Q: The target is a DUF497-containing protein from the Microgenomates group, possibly just one domain of it: MDTPDLVSDVEGFDWDEGNKEKNWIKHGVHWKESEEIFNDEPVYFLDQKHSVDEERIRVHGTTLKGRLLAMIFTVRQQRIRVISVRDQNKKERVRYKAYINSLKDNHEKTKKT

The starting binder is a 63-residue minibinder: IQEFAIFLRKNGYSGKETARILAYALRVLEENGLTFDDIPTPRMMEKLLELAKEAIEEDKANQ

This is the structural model for those sequences.
Amino acid sequence: MDTPDLVSDVEGFDWDEGNKEKNWIKHGVHWKESEEIFNDEPVYFLDQKHSVDEERIRVHGTTLKGRLLAMIFTVRQQRIRVISVRDQNKKERVRYKAYINSLKDNHEKTKKT
Amino acid sequence: IQEFAIFLRKNGYSGKETARILAYALRVLEENGLTFDDIPTPRMMEKLLELAKEAIEEDKANQ
Repeated sequence: MDTPDLVSDVEGFDWDEGNKEKNWIKHGVHWKESEEIFNDEPVYFLDQKHSVDEERIRVHGTTLKGRLLAMIFTVRQQRIRVISVRDQNKKERVRYKAYINSLKDNHEKTKKT
Repeated sequence: IQEFAIFLRKNGYSGKETARILAYALRVLEENGLTFDDIPTPRMMEKLLELAKEAIEEDKANQ
């Protein structure tokens, strides 16, 4: 018998209605899709614009359906707060795919050890 | 930062846990005047992970 999934959502994401609606209307990104990119192996970068008040981290990842997203997030009180999320642009997709391919090369090196 | 993220995933942390730990680790580094370039070894990454986990627990206690 499965227990309810109520516990993990408290420490998961910090959504509000403005955040959800803005990304959906502007970019067609559902808040569930934003959560999905953390389930695979996303790629993280530092966002250099706002170092004074809040650490912001950029992440590129893939949704369950294969959509390539670019997101900026921070963390407050152990919850991920999405600042913005959109589809990856052309340059981002090129870099992301190149990085993912480099991870496959590292996986291939298991024969060396 | 990505090197630390890879380290966390190899240590069994989920994507959400990794993202959370990264943010607290960045805070720890900045408070000490350091960057991720200052922690190139697995030993140093282990210490940073410990400090990040302590910061998370302190934050929980203040909720």

Where do they meet?

A: Every structure and binding outcome here is computed, not measured. The binder's first two helices lie against target strands carrying Tyr44, Ile57, Phe73, Val75 and Ile80, with Phe13, Phe38, Leu46 and Glu55 nearby. Its third helix reaches the target's Gln77–Gln78 loop. All mutations are in the binder, and each variant is compared with the baseline, the best design so far.

Q: What do Leu22Ala, Tyr24Asn and Arg27Pro do to predicted binding?

A: They weaken it greatly, leaving no reliable pose. In helix 2, Leu22 rests on the target's Tyr44, Tyr24 hydrogen-bonds to its Gln78 backbone, and Arg27 lies against its Glu55. Smaller side chains and a mid-helix proline could all contribute.

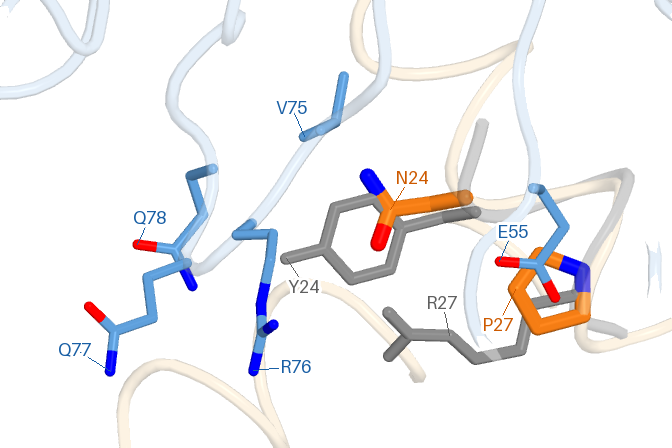
Tyr24Asn and Arg27Pro laid onto the earlier pose, with old side chains gray, new ones orange and target residues, including Glu55 and Gln78, blue. In every panel, a dashed line is a polar contact in that particular model; the text goes by what most predictions agree on, which may be fewer bonds.

Q: Is the Lys16Ser, Arg20Ser variant predicted to be better, worse or a tie?

A: A tie. Lys16 leans on the target's Phe13 and Arg20 on its Gln78, whereas the serines only graze the surface. Those long, charged side chains apparently add little.

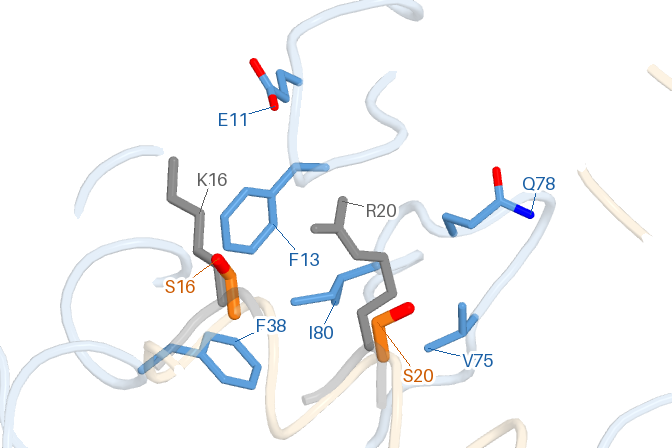
Lys16Ser and Arg20Ser with target Phe13, Phe38, Val75, Gln78 and Ile80.

Q: What is the net effect of Lys16Glu, Thr18Glu and Tyr24Phe?

A: None is predicted. Glu16 still meets the target's Phe13 and adds Ile80, while Glu18 stays on its Tyr44. Phe24 loses the hydrogen bond to target Gln78, and binder Gly15 its bond to Tyr44. A new bond from the binder's Ile56 backbone to Gln78 may compensate.

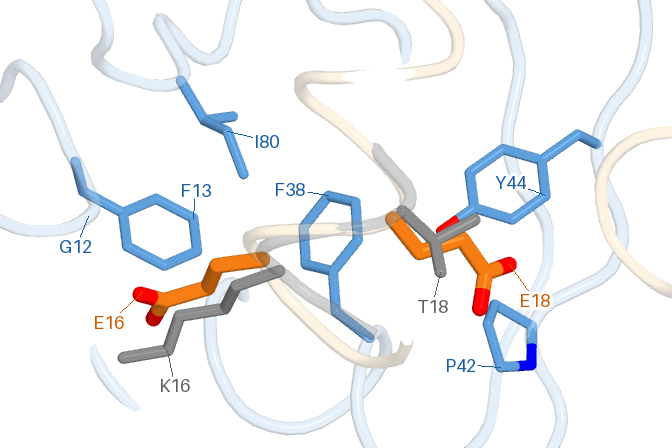
Lys16Glu and Thr18Glu with target Phe13, Tyr44 and Ile80.

Q: Are Ala19His, Glu30Met and Lys60Thr deleterious to binding?

A: Yes, severely in the prediction, with no trustworthy pose. Glu30 sits near the target's like-charged Glu55, and Lys60 against its Gln78. Ala19 nestles among target Phe38, Phe73 and Ile80, where histidine is probably too large and polar, though its effect isn't isolated.

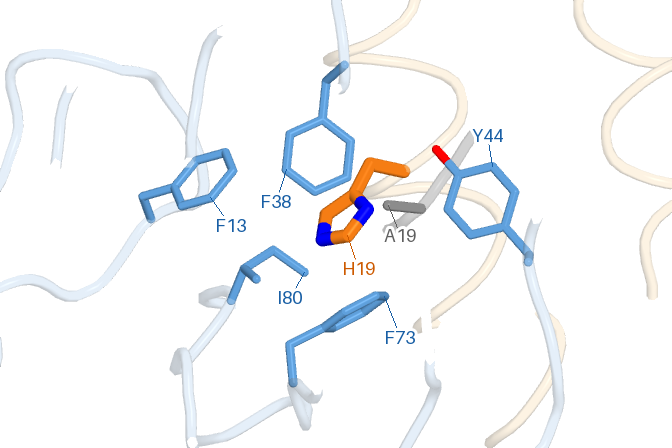
Ala19His with target Phe38, Phe73 and Ile80.

Q: What do Ile1Pro and Gln63Tyr do?

A: Predicted binding holds steady. Pro1 keeps the target's Phe45 and Leu46 but gives up Ile57, which binder Leu22 picks up. Tyr63 leaves target Gln77, and binder Ala19 loses Ile80. The chain ends seem tolerant here.

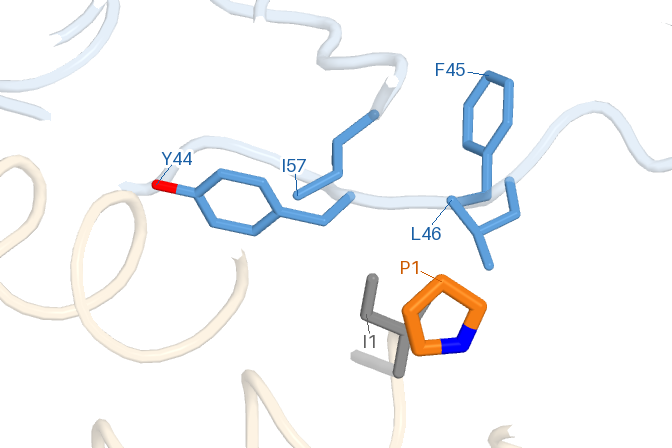
Ile1Pro with target Phe45, Leu46 and Ile57.

Q: How would you tag Arg20Ile with Asp59Glu: better, worse or tie?

A: Better, by prediction, and this becomes the baseline. Where Arg20 lies only against the target's Gln78, Ile20 also reaches Val75 and Ile80. Glu59, in helix 3, retains aspartate's hydrogen bond to Gln78. A branched hydrocarbon fitting a nonpolar patch is the likelier explanation, though the mutations come together.

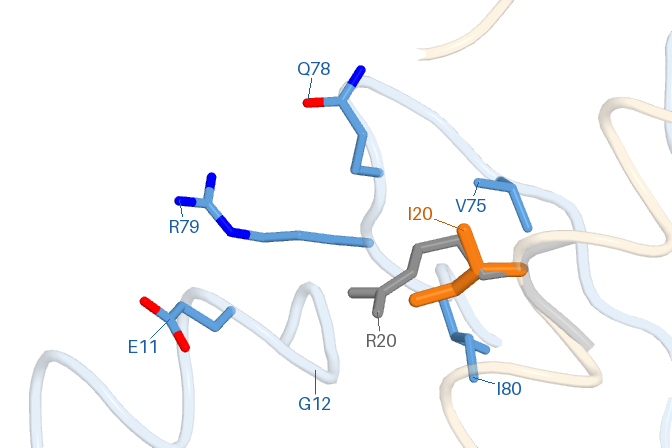
Arg20Ile with target Val75, Gln78 and Ile80.

Q: What is the net effect of Lys16Leu, Tyr24Gly and Arg27Thr on this baseline?

A: A large predicted loss, with no dependable pose. Lys16 touches the target's Phe13, Tyr24 covers its Val75 and hydrogen-bonds to Gln78, and Arg27 now forms a salt bridge with its Glu55. Glycine and threonine cannot reproduce those interactions, and glycine may also loosen the helix.

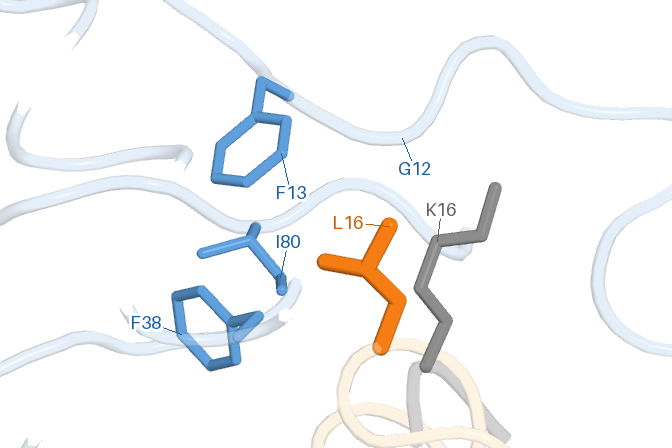
Lys16Leu with target Phe13, Phe38 and Ile80.

Q: Are Ile20Trp and Lys60Thr deleterious?

A: Yes, predicted binding falls. Both new side chains hydrogen-bond to the target's Gln78, Trp20 through that residue's backbone, but binder Tyr24 and Glu59 each lose a bond to Gln78. Trp20 also gives up target Val75 and Ile80, suggesting that its broad ring fits less well than isoleucine.

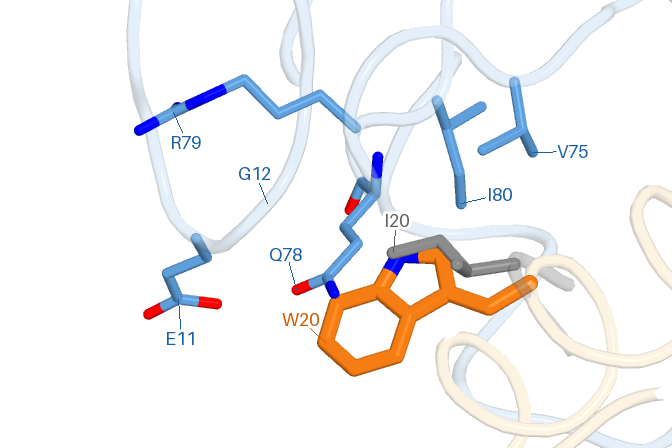
Ile20Trp with target Val75, Gln78 and Ile80.

Q: What do Ile1Met, Lys16Pro and Glu17Gln do?

A: They strengthen predicted binding, and all are carried forward. Met1 keeps the target's Tyr44, Phe45 and Leu46. Pro16, near the start of helix 2 where proline is readily accommodated, adds target Glu11 and Phe38 to Phe13. Glu17 has no lasting contact, but Gln17 meets Glu11 and hydrogen-bonds to the target backbone at Val7 and Ser8.

Binder Tyr13, Ser14 and Ile20 also engage that N-terminal stretch, while binder Phe36 leaves target Leu46. The broader footprint plausibly explains the gain.

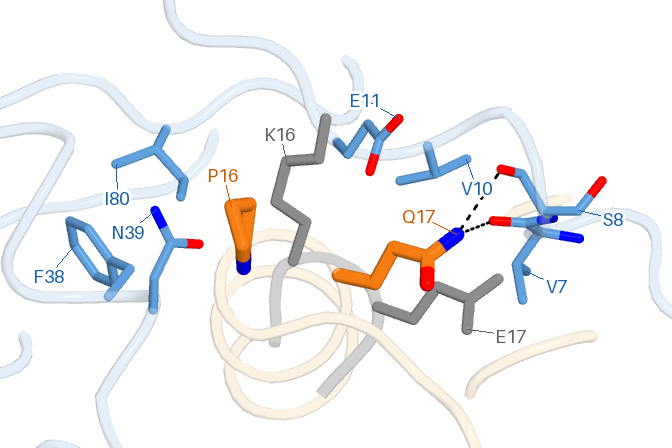
Lys16Pro and Glu17Gln with target Val7, Ser8, Glu11 and Phe38.

Q: Better, worse or tie for Gln17Arg, Ala23Glu and Glu57Gln?

A: Worse in the prediction, and the pose changes. Position 17 loses the target's Val7, Ser8 and Glu11, position 23 its Val75, and position 57 its Leu6. A charge facing Val75 could be unfavorable, but the shifted pose obscures the cause.

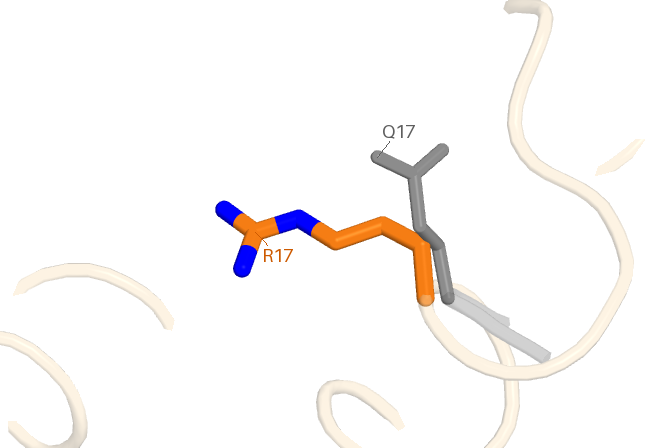
Gln17Arg with the old binder laid onto the new pose, and no target residue close enough to draw.

Q: What is the net effect of Gln2Met, Leu26Val and Ile56Leu?

A: No net effect is expected. Met2 cannot make glutamine's hydrogen bonds to the target's Pro42 and Tyr44 backbone, but lies against Val43, Tyr44 and Tyr99, perhaps compensating. The shorter Val26 keeps target Leu46 and Glu55 but loses Ile57. Leu56 moves from target Val7 to Gln78, and binder Lys60 loses its bond to the target's Leu6 backbone.

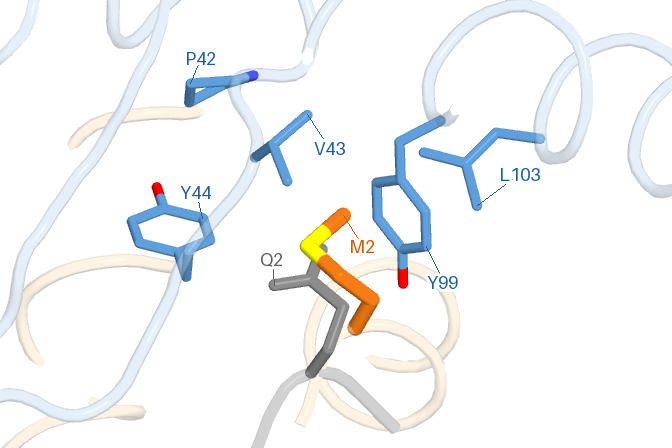
Gln2Met with target Pro42, Val43, Tyr44 and Tyr99.

Q: Are Glu30Lys and Met44Glu deleterious?

A: No, they are predicted to be neutral. Lys30 replaces a like-charge pairing with a salt bridge to the target's Glu55. Binder position 44 stays off the interface, and Pro16 loses target Glu11. The bridge may add little because binder Arg27 already pairs with Glu55.

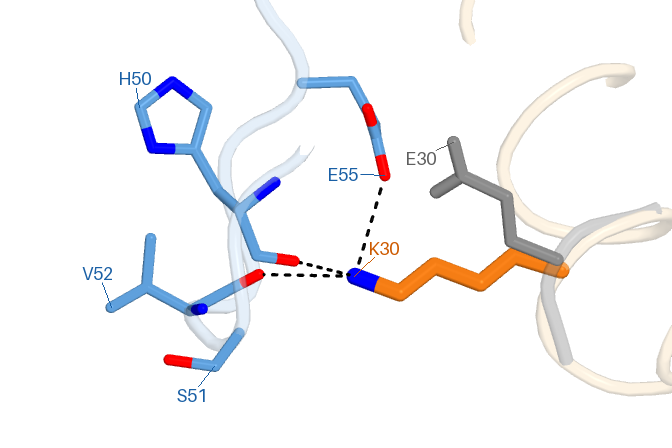
Glu30Lys with target Ser51 and Glu55.

Q: What do Gln17Glu and Thr18Val do?

A: Nothing notable to predicted binding. Val18 sits more firmly on the target's Tyr44 than threonine does. Glu17 loses its hydrogen bonds and only brushes target Val7, while binder Tyr13, Ser14 and Pro16 lose contacts with Val7 or Glu11. Either the effects offset each other or those contacts are worth little.

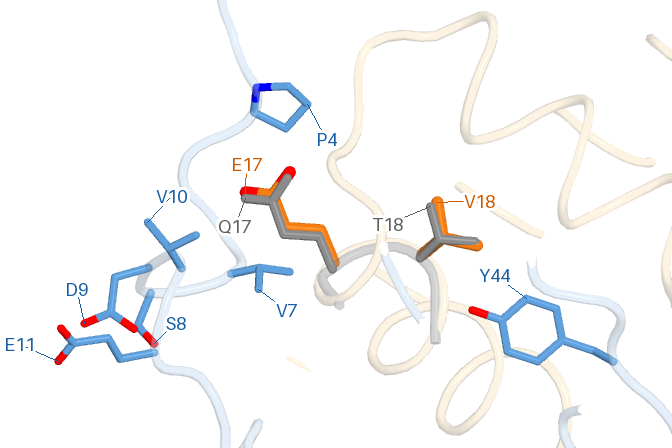
Gln17Glu and Thr18Val with target Val7, Ser8, Glu11 and Tyr44.

Q: Which tag fits Lys53Leu with Glu59Gln: better, worse or tie?

A: Better, as modelled, so both helix 3 mutations join the baseline. Leu53 gives up lysine's contact with the target's Val7, and Gln59 keeps the hydrogen bond to its Gln78. Binder Ser14 and Lys60 lose bonds to target Glu11 and Leu6, respectively. These contacts don't explain the gain.

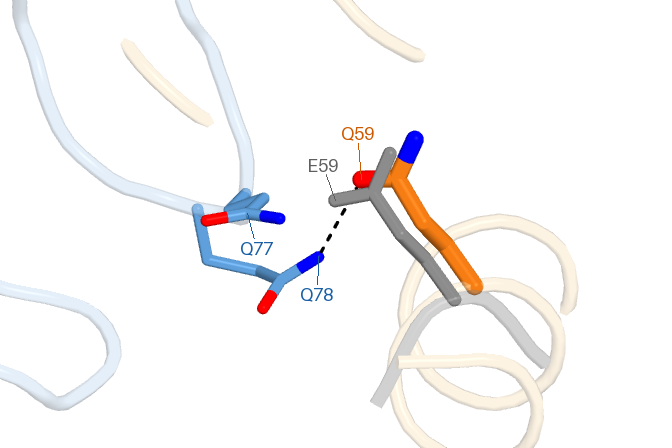
Glu59Gln with target Gln77 and Gln78.

Q: What is the net effect of Thr18Val, Ile20Lys and Arg27His?

A: A large loss in predicted binding. Val18 again settles on the target's Tyr44. Lys20 keeps only target Gln78, abandoning Val10, Glu11, Val75 and Ile80, and His27 forfeits the salt bridge to Glu55. Since Val18 is tolerated in an earlier variant, the other two are the likelier causes.

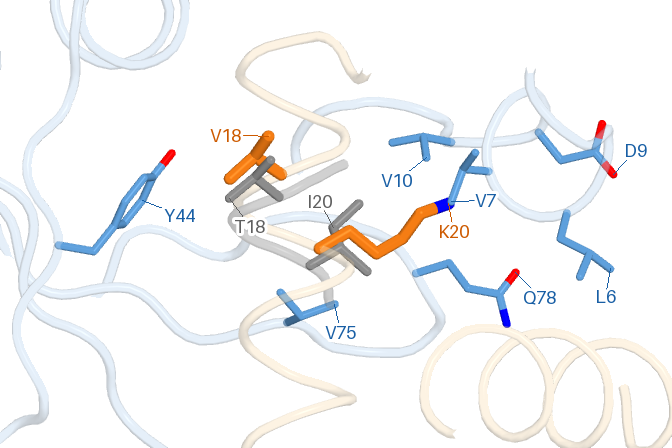
Ile20Lys and Thr18Val with target Val10, Tyr44, Val75 and Gln78.

Q: Are Pro16Ile and Gln17Glu deleterious?

A: Yes, predicted binding weakens. Ile16 keeps the target's Phe13 and Phe38 but loses Glu11. Glu17 loses target Val10 and the hydrogen bond to Glu11, and binder Ile20 also leaves Val10. New bonds from binder Gln2 to target Tyr99 and from Gly15 to Tyr44 don't make up for it. Repulsion from Glu11 is plausible, but Glu17 appears in an earlier tie, so losing proline may matter too.

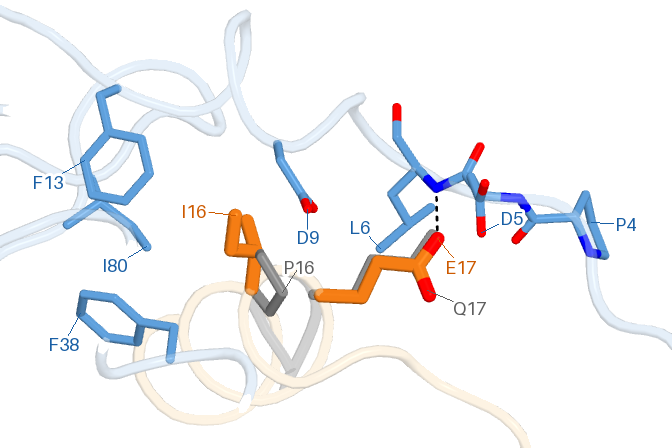
Pro16Ile and Gln17Glu with target Pro4, Phe13 and Phe38.

Q: What do Gln2Glu, Arg9Lys and Leu22Lys do?

A: They sharply weaken predicted binding. Glu2 loses the hydrogen bonds to the target's Pro42 and Tyr44 backbone and scarcely reaches Tyr99. Position 9 remains marginal. Lys22 still touches target Tyr44, but binder Met1 and Ala5 leave it, and Met1 also leaves Leu46. New charges beside this largely nonpolar surface probably unseat helix 1.

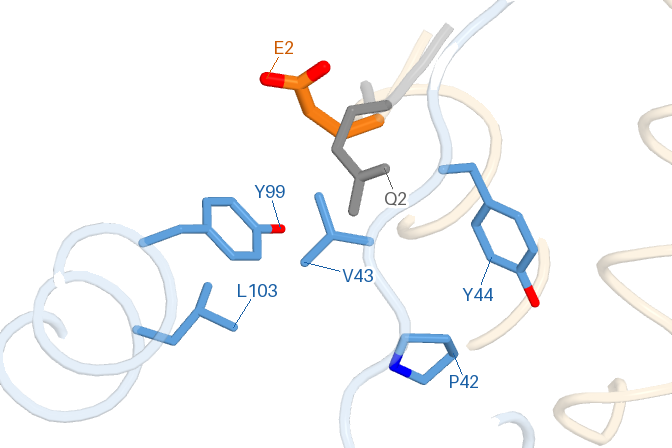
Gln2Glu with target Pro42, Val43, Tyr44 and Tyr99.

Q: Better, worse or tie for Arg9Leu with Ala23Leu?

A: A predicted tie. Leu9 loses arginine's faint contacts. Leu23 extends beyond the target's Val75 to Glu55, Arg56, Ile57 and Thr74, while binder Leu22 gains target Ile57 and Tyr13 gains Thr3. There is apparently room at position 23, but the extra contact brings no evident benefit.

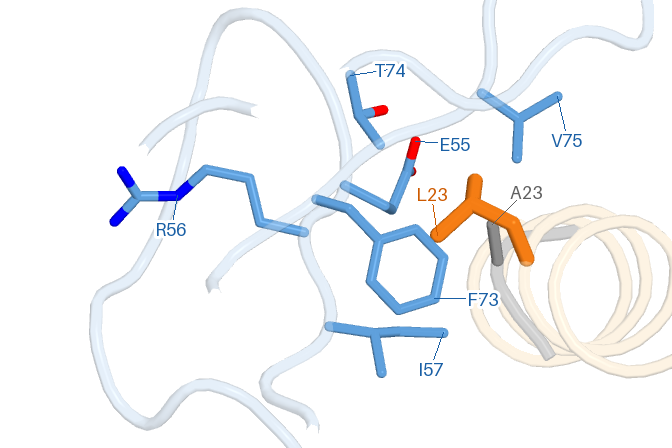
Ala23Leu with target Glu55, Arg56, Ile57, Thr74 and Val75.

Q: What is the net effect of Tyr24Phe and Gln63Ile?

A: A large predicted loss. Neither new side chain can hydrogen-bond to the target's Gln78 as the old ones do. Phe24 also leaves target Val75, and Ile63 leaves Gln77. Earlier variants tolerate Phe24 or a replaced Gln63, so the cost may come from changing both, or from this baseline relying more on Gln78.

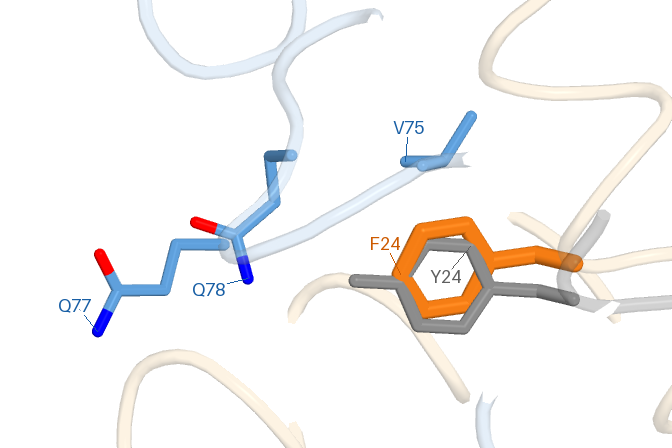
Tyr24Phe with target Val75, Gln77 and Gln78.

Q: Which design is best overall?

A: The baseline carrying Ile1Met, Lys16Pro, Glu17Gln, Arg20Ile, Lys53Leu and Asp59Gln. Its interface is confidently modelled, and it is predicted to bind far better than the start. Its sequence is: MQEFAIFLRKNGYSGPQTAIILAYALRVLEENGLTFDDIPTPRMMEKLLELALEAIEEQKANQ

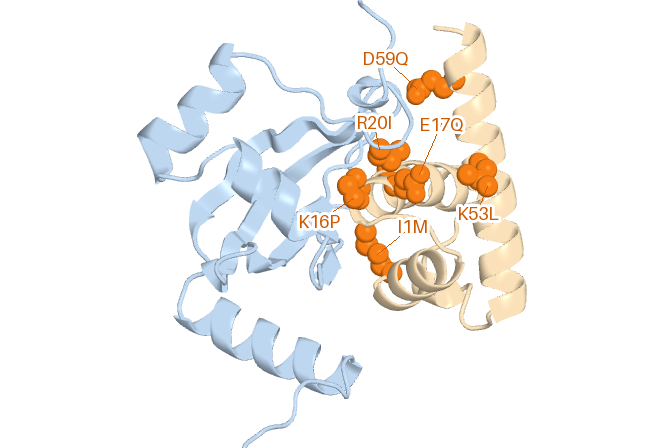
The final complex, with the target pale blue, the binder pale orange and side chains that differ from the start as orange spheres.

Q: What does this target want from a binder?

A: The predictions favor a nonpolar face on helix 2: small Ala19 against the target's Phe38 and Phe73, branched Ile20 against Val75 and Ile80, Leu22 on Tyr44, and alanine or leucine at 23. Uncharged residues at binder positions 1 and 2 cover the Tyr44 strand, while Pro16 and Gln17 reach target Glu11.

Around that core, they favor Arg27 paired with the target's Glu55, and hydrogen bonds from Tyr24, Gln59 and Gln63 to its Gln78.

They argue against new charges at binder positions 2, 22 and 23, a return to charge at 20, bulky rings at 19 or 20, and stripping the partners from target Gln78 or Glu55. Since every variant combines mutations, these preferences are inferences.